Interviewer: The target is molybdopterin adenylyltransferase from Eggerthellales, possibly a single domain of it: MKFAIITCSDTRTLETDTAGNVLEELIAEKGWTCVSHVVTTDERSLIAQAIVTACGRFEADIVITCGGTGLSPRDVTPEATEDVCDRPVPGIAEGMRAYSMKFTNRAMLSRAMCMQRGKTLVINFPGSEKAVRENWEAVNEVLEHALAMMDGQGH

The starting design is a 65-residue minibinder: MKSRREQIEAVLDSPGDDPDERNAEVFRIANAGEKAGDPEMARIYKELARLPGFDPEAIRAILAQ

Co-folded model of the target and the binder:
């Protein structure tokens, strides 16, 4: 499986993106490939553009965003995701929140989404290293099956 | 003053730009126009969002509609 990582942060650079770097490690541990890892600011149009580029030019099977899922006016990752995706996958986002509730009730404040864009699955993660590990644990085992379901649409 | 359509065309015509920064600027112009109530930019933003990738020829085809 091919993954793209998009960190959404006003303050991080690629060199300081600890959450994104952890996610690269977790992907590699499963024997999967990270085809792109970028950092963009918390601007709706920039996040949207990064998702489209990950899906098209990099041909990612799965796009994971890191950050921008909270309640701040600058937290716009879910809206950028909706701008460029086709269909919601609410069960993945619900599963991630349910898993995170085991560790903190602040998980109910997450506006993270999961959506399909064509044959690509786009998943919003929170921006901390700890949250990345927790959300990865919640979803990693269903990702291959999800892609198989998406590929079955044409035949 | 350049219209938003002309601004997007100018971005596409800029030689030597980073393709990702160029594409982000196109998206930014269209999104700003949509927020300002510009119906042409709202259409362009929606069509840009549906592209499989930001190929300049595909972007120009959207503008030509």
């Amino acid at each position: 499986m091919k993954f793209a990582i998009i960190t959404c942060s006003d303050t991080r650079t690629l060199e300081t993106d600890t959450a994104g770097n952890v996610l690269e490690e977790l992907i590699a541990e499963k024997g999967w490939t990270c085809v792109s890892h970028v950092v963009t600011t918390d601007e709706r149009s920039l996040i949207a553009q990064a998702i489209v580029t990950a899906c098209g030019r990099f041909e990612a099977d799965i796009v994971i965003t890191c950050g921008g899922t909270g309640l701040s006016p600058r937290d716009v990752t879910p809206e950028a995701t909706e701008d460029v995706c086709d269909r919601p996958v609410p069960g993945i986002a619900e599963g991630m929140r349910a898993y995170s509730m085991k560790f903190t009730n602040r998980a109910m404040l997450s506006r993270a989404m999961c959506m399909q864009r064509g044959k690509t699955l786009v998943i919003n993660f929170p921006g901390s290293e700890k949250a990345v590990r927790e959300n990865w644990e919640a979803v990693n085992e269903v990702l291959e099956h999800a892609l198989a379901m998406m590929d079955g649409q044409g035949h | 003053m350049k219209s938003r359509r002309e601004q997007i065309e100018a971005v596409l015509d800029s030689p030597g730009d980073d393709p990702d920064e160029r594409n982000a600027e196109v998206f930014r112009i269209a999104n700003a126009g949509e927020k300002a109530g510009d119906p042409e930019m709202a259409r362009i933003y929606k069509e840009l969002a549906r592209l499989p990738g930001f190929d300049p020829e595909a972007i120009r085809a959207i503008l030509a509609q």

How does it sit on the target?

Designer: On the binder's second helix, Asp20 forms a salt bridge with target Arg57, while Asn23 and Phe27 lie against target Gln49. On the third, Tyr45 hydrogen-bonds to target Asp83 and Ala49 rests on target Val84. Binder Ala49 and Leu51 make backbone hydrogen bonds to target Arg117, and the loop residue Phe54 covers target Gln49 and Val52. All structures and binding outcomes here are computed and would need experimental confirmation.

Interviewer: The first candidate combines Glu34→Lys, Lys35→Glu and Phe54→Ile. Only the phenylalanine has steady contacts, with target Gln49 and Val52. Should it bind worse than the start?

Designer: No, it is predicted to bind far better, and all three edits carry forward. Ile54 keeps target Val52, and binder Tyr45 gains target Ser45. Glu35 has no steady partner, and Lys34 sits near the like-charged target Arg44, hardly an obvious benefit. A compact aliphatic side chain may suit Val52, but no edit can be credited alone.

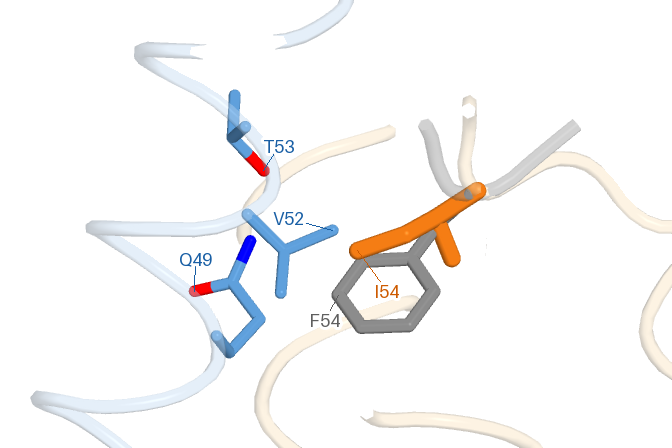
Phe54→Ile beside target Gln49, Val52 and Thr53, with the old side chain gray, the new one orange and target residues blue. Throughout, dashed lines are the polar contacts of just the one model drawn; the discussion ignores those that don't recur across predictions.

Interviewer: Next come Ala24→Arg, Arg28→Thr and Ile54→Leu. Ala24 grazes target Leu46 and Gln49, Arg28 pairs with target Glu43, and Ile54 meets target Val52. Is binding preserved?

Designer: Yes, essentially preserved in the prediction, so the best design so far stands. Arg24 lies against target Leu46 and Gln49, Thr28 skims target Ser45 and Leu46, and Leu54 keeps target Val52. The added packing may offset the lost salt bridge.

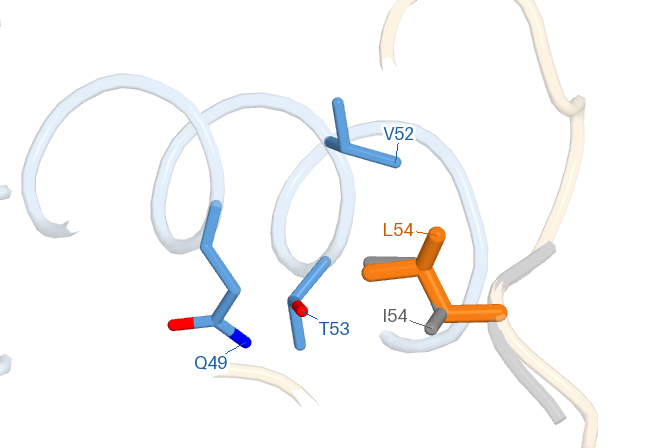
Ile54→Leu beside target Gln49, Val52 and Thr53.

Interviewer: Asn23→Gly, Asn31→Leu and Ala49→Tyr replace residues touching target Gln49, Ser45 and Val84, respectively. Is the target held more firmly?

Designer: No, far less firmly by prediction, and no reliable bound arrangement emerges. Tyrosine may be too bulky beside target Val84, and glycine may loosen the helix.

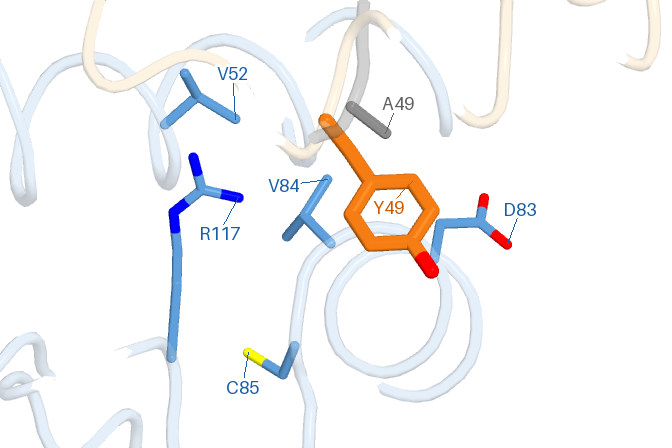
Ala49→Tyr among target Val52, Asp83, Val84 and Arg117.

Interviewer: Take Ala24→Ser, Arg50→Pro and Leu51→Asn. Ala24 brushes target Leu46 and Gln49, and Arg50 brushes target Arg117, which Leu51 bonds through the backbone. Is affinity lost?

Designer: Yes, a large loss is predicted, with the binder's placement uncertain. Proline lacks a backbone amide hydrogen and could distort the helix end that meets target Arg117.

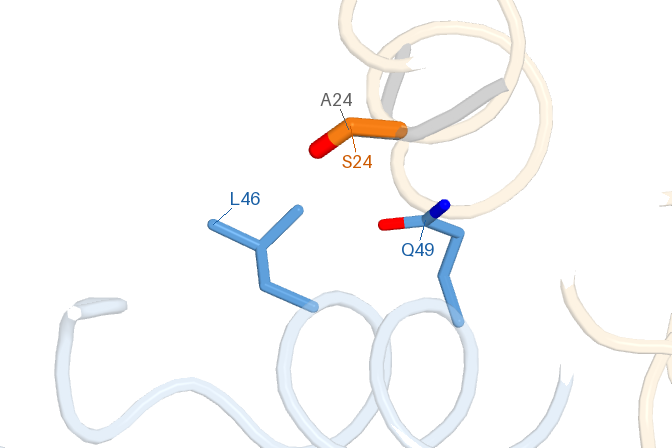
Ala24→Ser, laid onto the earlier design's pose, near target Leu46 and Gln49.

Interviewer: Ala24→Leu and Ala49→Ile enlarge the alanines beside target Leu46 and Val84, respectively. Does affinity stay intact?

Designer: No, computed affinity drops sharply, leaving no trustworthy contacts to read. Position 24 accepts arginine in an earlier candidate, so crowding at 49 seems likelier, though unproven.

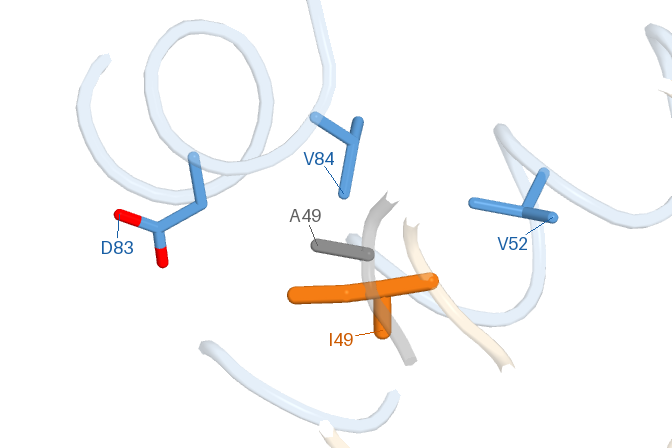
Ala49→Ile beside target Val52, Asp83 and Val84.

Interviewer: Asp20→Leu replaces the partner of target Arg57, while Ala24→Pro and Ala49→Asp change those same alanines. Should this bind worse than the best design so far?

Designer: Yes, far worse, the prediction says, with no clear docking position. Possible causes include the removed salt bridge, a proline within a helix, and a negative charge beside target Asp83.

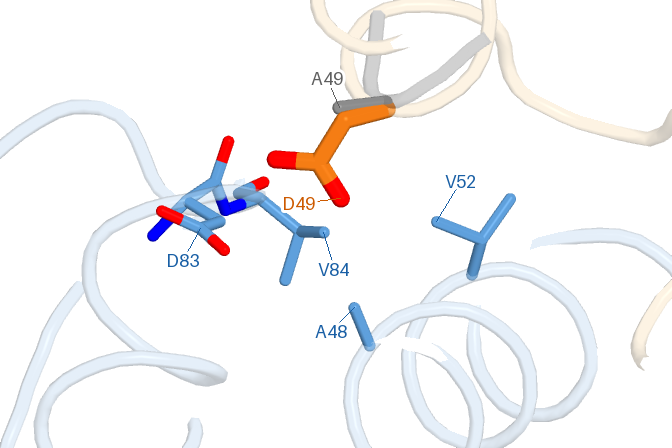
Ala49→Asp, overlaid on the earlier pose, near target Val52, Asp83 and Val84.

Interviewer: Now Phe27→Arg, Asn31→Ser and Pro52→His. Phe27 spans target Ser45, Ala48 and Gln49, Asn31 meets target Ser45, and Pro52 skims target Gly56 and Arg117. Is binding preserved?

Designer: No, predicted binding is greatly reduced, and the complex is poorly defined. Arginine may be a poor substitute for a flat, nonpolar ring lying along the target helix.

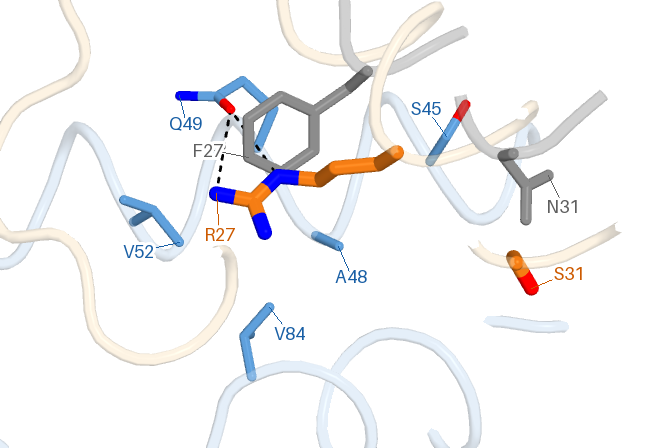
Phe27→Arg and Asn31→Ser beside target Ser45, Ala48 and Gln49.

Interviewer: Phe27→Trp and Asn31→Leu alter that same contact with target Ser45, Ala48 and Gln49. Is the hold firmer?

Designer: No, it is modelled as far less firm. Trp27 hydrogen-bonds to target Gln49 and reaches target Val52 and Val84, while Leu31 and Glu35 engage target Arg44. However, binder Asn23, Tyr45 and Ile54 lose their contacts with target Gln49, Ser45 and Val52, respectively. The larger ring may win its contacts by displacing its neighbours.

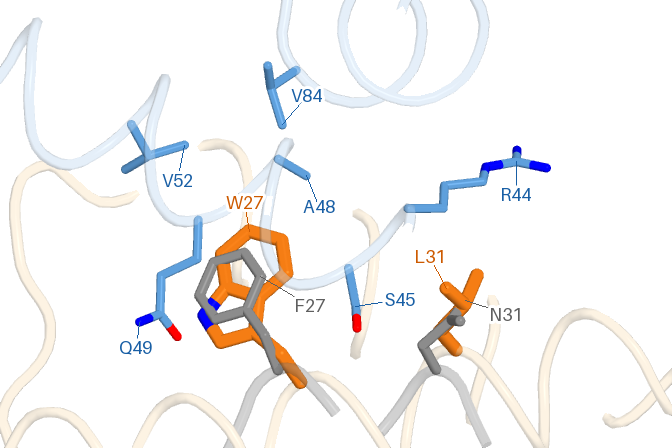
Phe27→Trp and Asn31→Leu among target Arg44, Ser45, Gln49, Val52 and Val84.

Interviewer: Consider Tyr45→Trp with Pro52→Gly. Tyr45 touches target Ser45 and bonds to target Asp83, while Pro52 grazes target Gly56 and Arg117. Does this candidate lose affinity?

Designer: Yes, it is expected to lose a great deal, and its placement is unresolved. Tryptophan may not reproduce the hydroxyl's hydrogen bond, and glycine could slacken the loop.

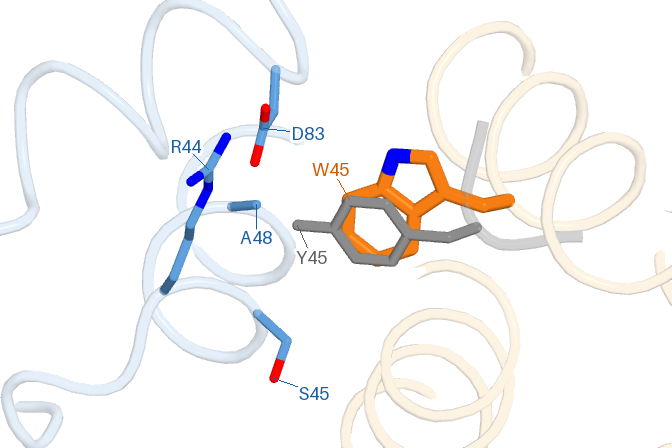
Tyr45→Trp beside target Arg44, Ser45, Ala48 and Asp83.

Interviewer: Tyr45→Phe and Pro52→Val change those same contacts, and Pro19→Lys replaces a residue just reaching target Arg57. Is affinity intact?

Designer: No, predicted affinity falls steeply, without a dependable bound structure. Phenylalanine keeps the ring but lacks the hydroxyl, suggesting that the bond to target Asp83 matters, although losing the prolines could also contribute.

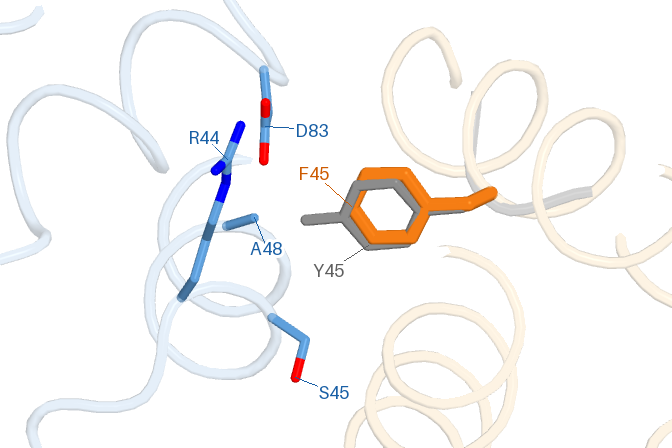
Tyr45→Phe, overlaid on the earlier pose, near target Ser45 and Asp83.

Interviewer: Next are Ala49→Val, against target Val84, and Gly53→Tyr, at a loop position with no steady contact. Should binding be worse?

Designer: No, it is predicted to be better, making this the best design so far. Val49 keeps target Val84 and the backbone bond to target Arg117, and adds target Asp83. Tyr53 leans on target Arg57, though binder Tyr45 loses target Serine 45. Valine may fill a space too tight for isoleucine, and aromatic rings often pair well with arginine, so either edit could be responsible.

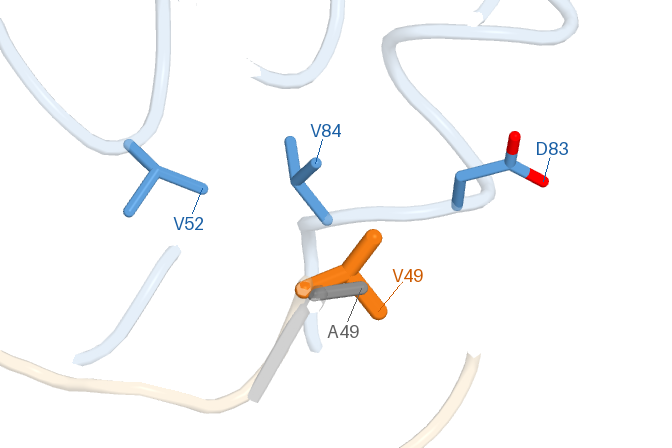
Ala49→Val beside target Val52, Asp83 and Val84.

Interviewer: On that design, Asp20→Glu lengthens the partner of target Arg57, Ala24→Phe sits by target Leu46, and Phe27→Ser replaces the ring over target Ser45, Ala48 and Gln49. Is binding preserved?

Designer: No, computed binding is much reduced, with no convincing fit. Serine probably cannot cover the surface that Phe27 does.

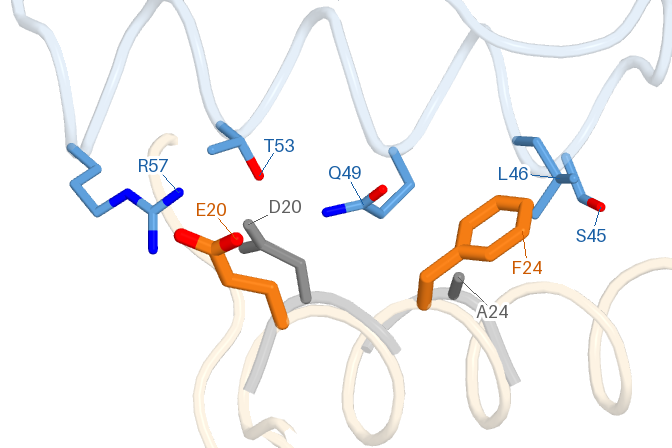
Ala24→Phe and Asp20→Glu, overlaid on the earlier pose, near target Leu46, Gln49 and Arg57.

Interviewer: What about Asp20→Glu with Val49→Tyr, changing the bridge to target Arg57 and the contact with target Asp83 and Val84? Is the target bound more firmly?

Designer: No, far less firmly in the prediction, and the new contacts are uncertain. Tyrosine may again crowd position 49, but Glu20 also appears in the previous candidate and remains a suspect.

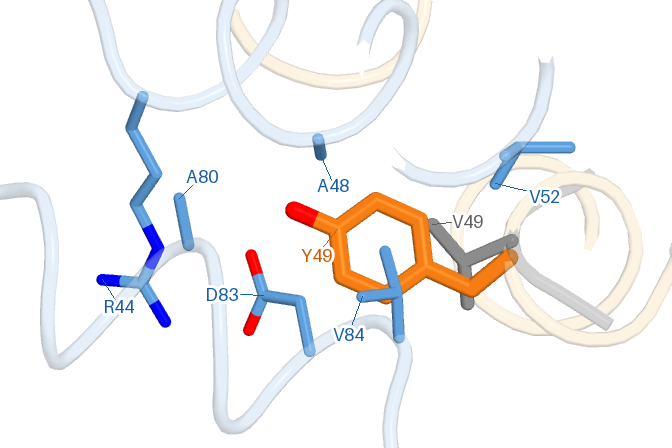
Val49→Tyr, overlaid on the earlier pose, near target Val52, Asp83 and Val84.

Interviewer: Arg28→Gln changes the partner of target Glu43. Leu51→Thr and Pro52→Leu change loop residues that respectively bond to and brush target Arg117. Is affinity lost?

Designer: Yes, the predicted loss is large. Gln28 trades the salt bridge for contact with target Leu46, Thr51 keeps the backbone bond, and Leu52 makes only glancing contacts. Binder Ile54 leaves target Val52. Since an earlier candidate gives up the same bridge without an overall cost, a shifted loop seems the likelier cause.

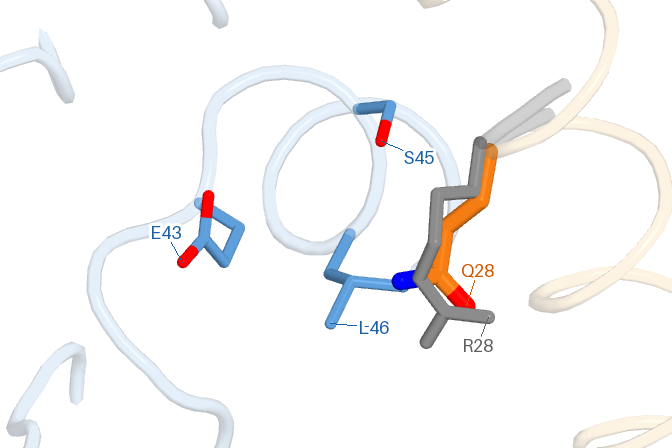
Arg28→Gln beside target Glu43, Ser45 and Leu46.

Interviewer: Phe27→Tyr and Asn31→Ser change residues on target Ser45, and Tyr45→Ser changes the partner of target Asp83. Does affinity remain intact?

Designer: No, modelled affinity drops heavily, and the binder cannot be placed with confidence. Serine at 45 has a hydroxyl but is probably too short to reach target Asp83, and an added hydroxyl at 27 may fit poorly.

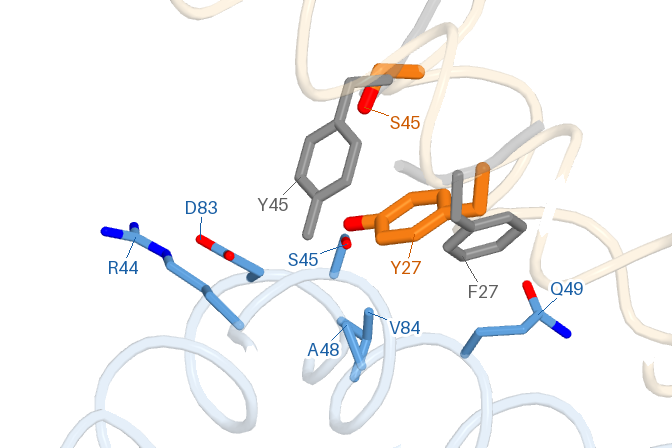
Phe27→Tyr and Tyr45→Ser among target Ser45, Ala48, Gln49 and Asp83.

Interviewer: Arg28→Asn and Val49→Asp replace the bridge to target Glu43 and the side chain against target Asp83 and Val84. Should this bind worse?

Designer: Yes, it is predicted to bind far worse, with no settled arrangement. As before, aspartate at 49 would plausibly bury a charge beside an acidic target residue.

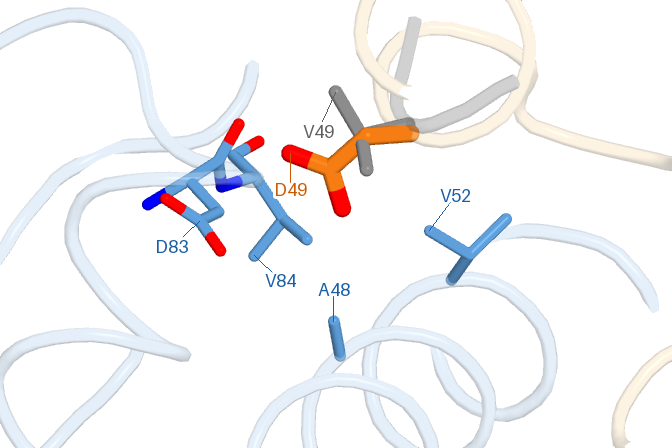
Val49→Asp, overlaid on the earlier pose, near target Val52, Asp83 and Val84.

Interviewer: Take Arg4→Tyr, Asn31→Gly and Pro52→Glu. Arg4, on the first helix, has no steady contact, Asn31 meets target Ser45, and Pro52 skims target Gly56 and Arg117. Is binding preserved?

Designer: Preserved and improved, by prediction, so these edits are kept. Tyr4 has no steady partner, Gly31 grazes target Ser45, and Glu52 lightly contacts target Val52, Gly56, Arg57 and Arg117. Binder Tyr45 regains target Ser45 and Tyr53 adds target Gly56, while Arg28 loses its bridge. Glutamate may suit the nearby arginines, but the contacts don't clearly explain the gain.

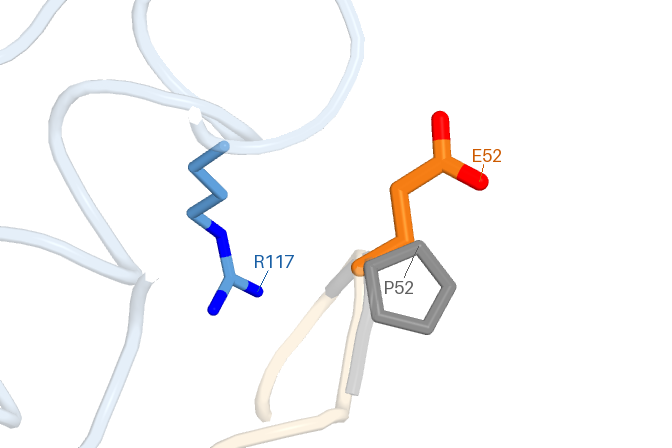
Pro52→Glu beside target Arg117.

Interviewer: Which design is best overall?

Designer: That one, which carries Arg4→Tyr, Asn31→Gly, Glu34→Lys, Lys35→Glu, Ala49→Val, Pro52→Glu, Gly53→Tyr and Phe54→Ile. It is predicted to bind far better than the start, with a confidently modelled interface. Its sequence is: MKSYREQIEAVLDSPGDDPDERNAEVFRIAGAGKEAGDPEMARIYKELVRLEYIDPEAIRAILAQ

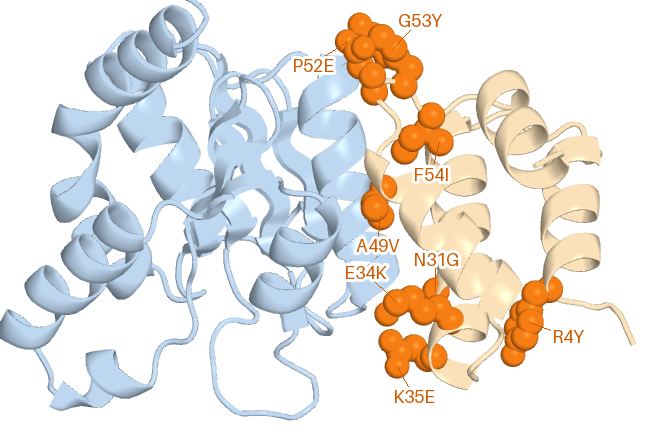
The whole final complex, with the target pale blue, the binder pale orange and side chains that differ from the start as orange spheres.

Interviewer: What does this target want from a binder?

Designer: The predictions favor phenylalanine at binder position 27 along target Ser45, Ala48 and Gln49, and tyrosine at 45 bonding to target Asp83. They favor a small nonpolar residue such as valine at 49 against target Val84, and isoleucine or perhaps leucine at 54 on target Val52. Around that core, binder Asp20 and Tyr53 offer target Arg57 a negative charge and a ring, Asn23 meets target Gln49, and backbone bonds from 49 and 51 hold target Arg117. The bridge to target Glu43 appears dispensable.

They disfavor candidates that replace Phe27 or Tyr45, put aspartate or anything larger than valine at 49, introduce proline into the contacting helices, or draw Ile54 away from target Val52. Because every candidate combines edits, each of these preferences is an inference.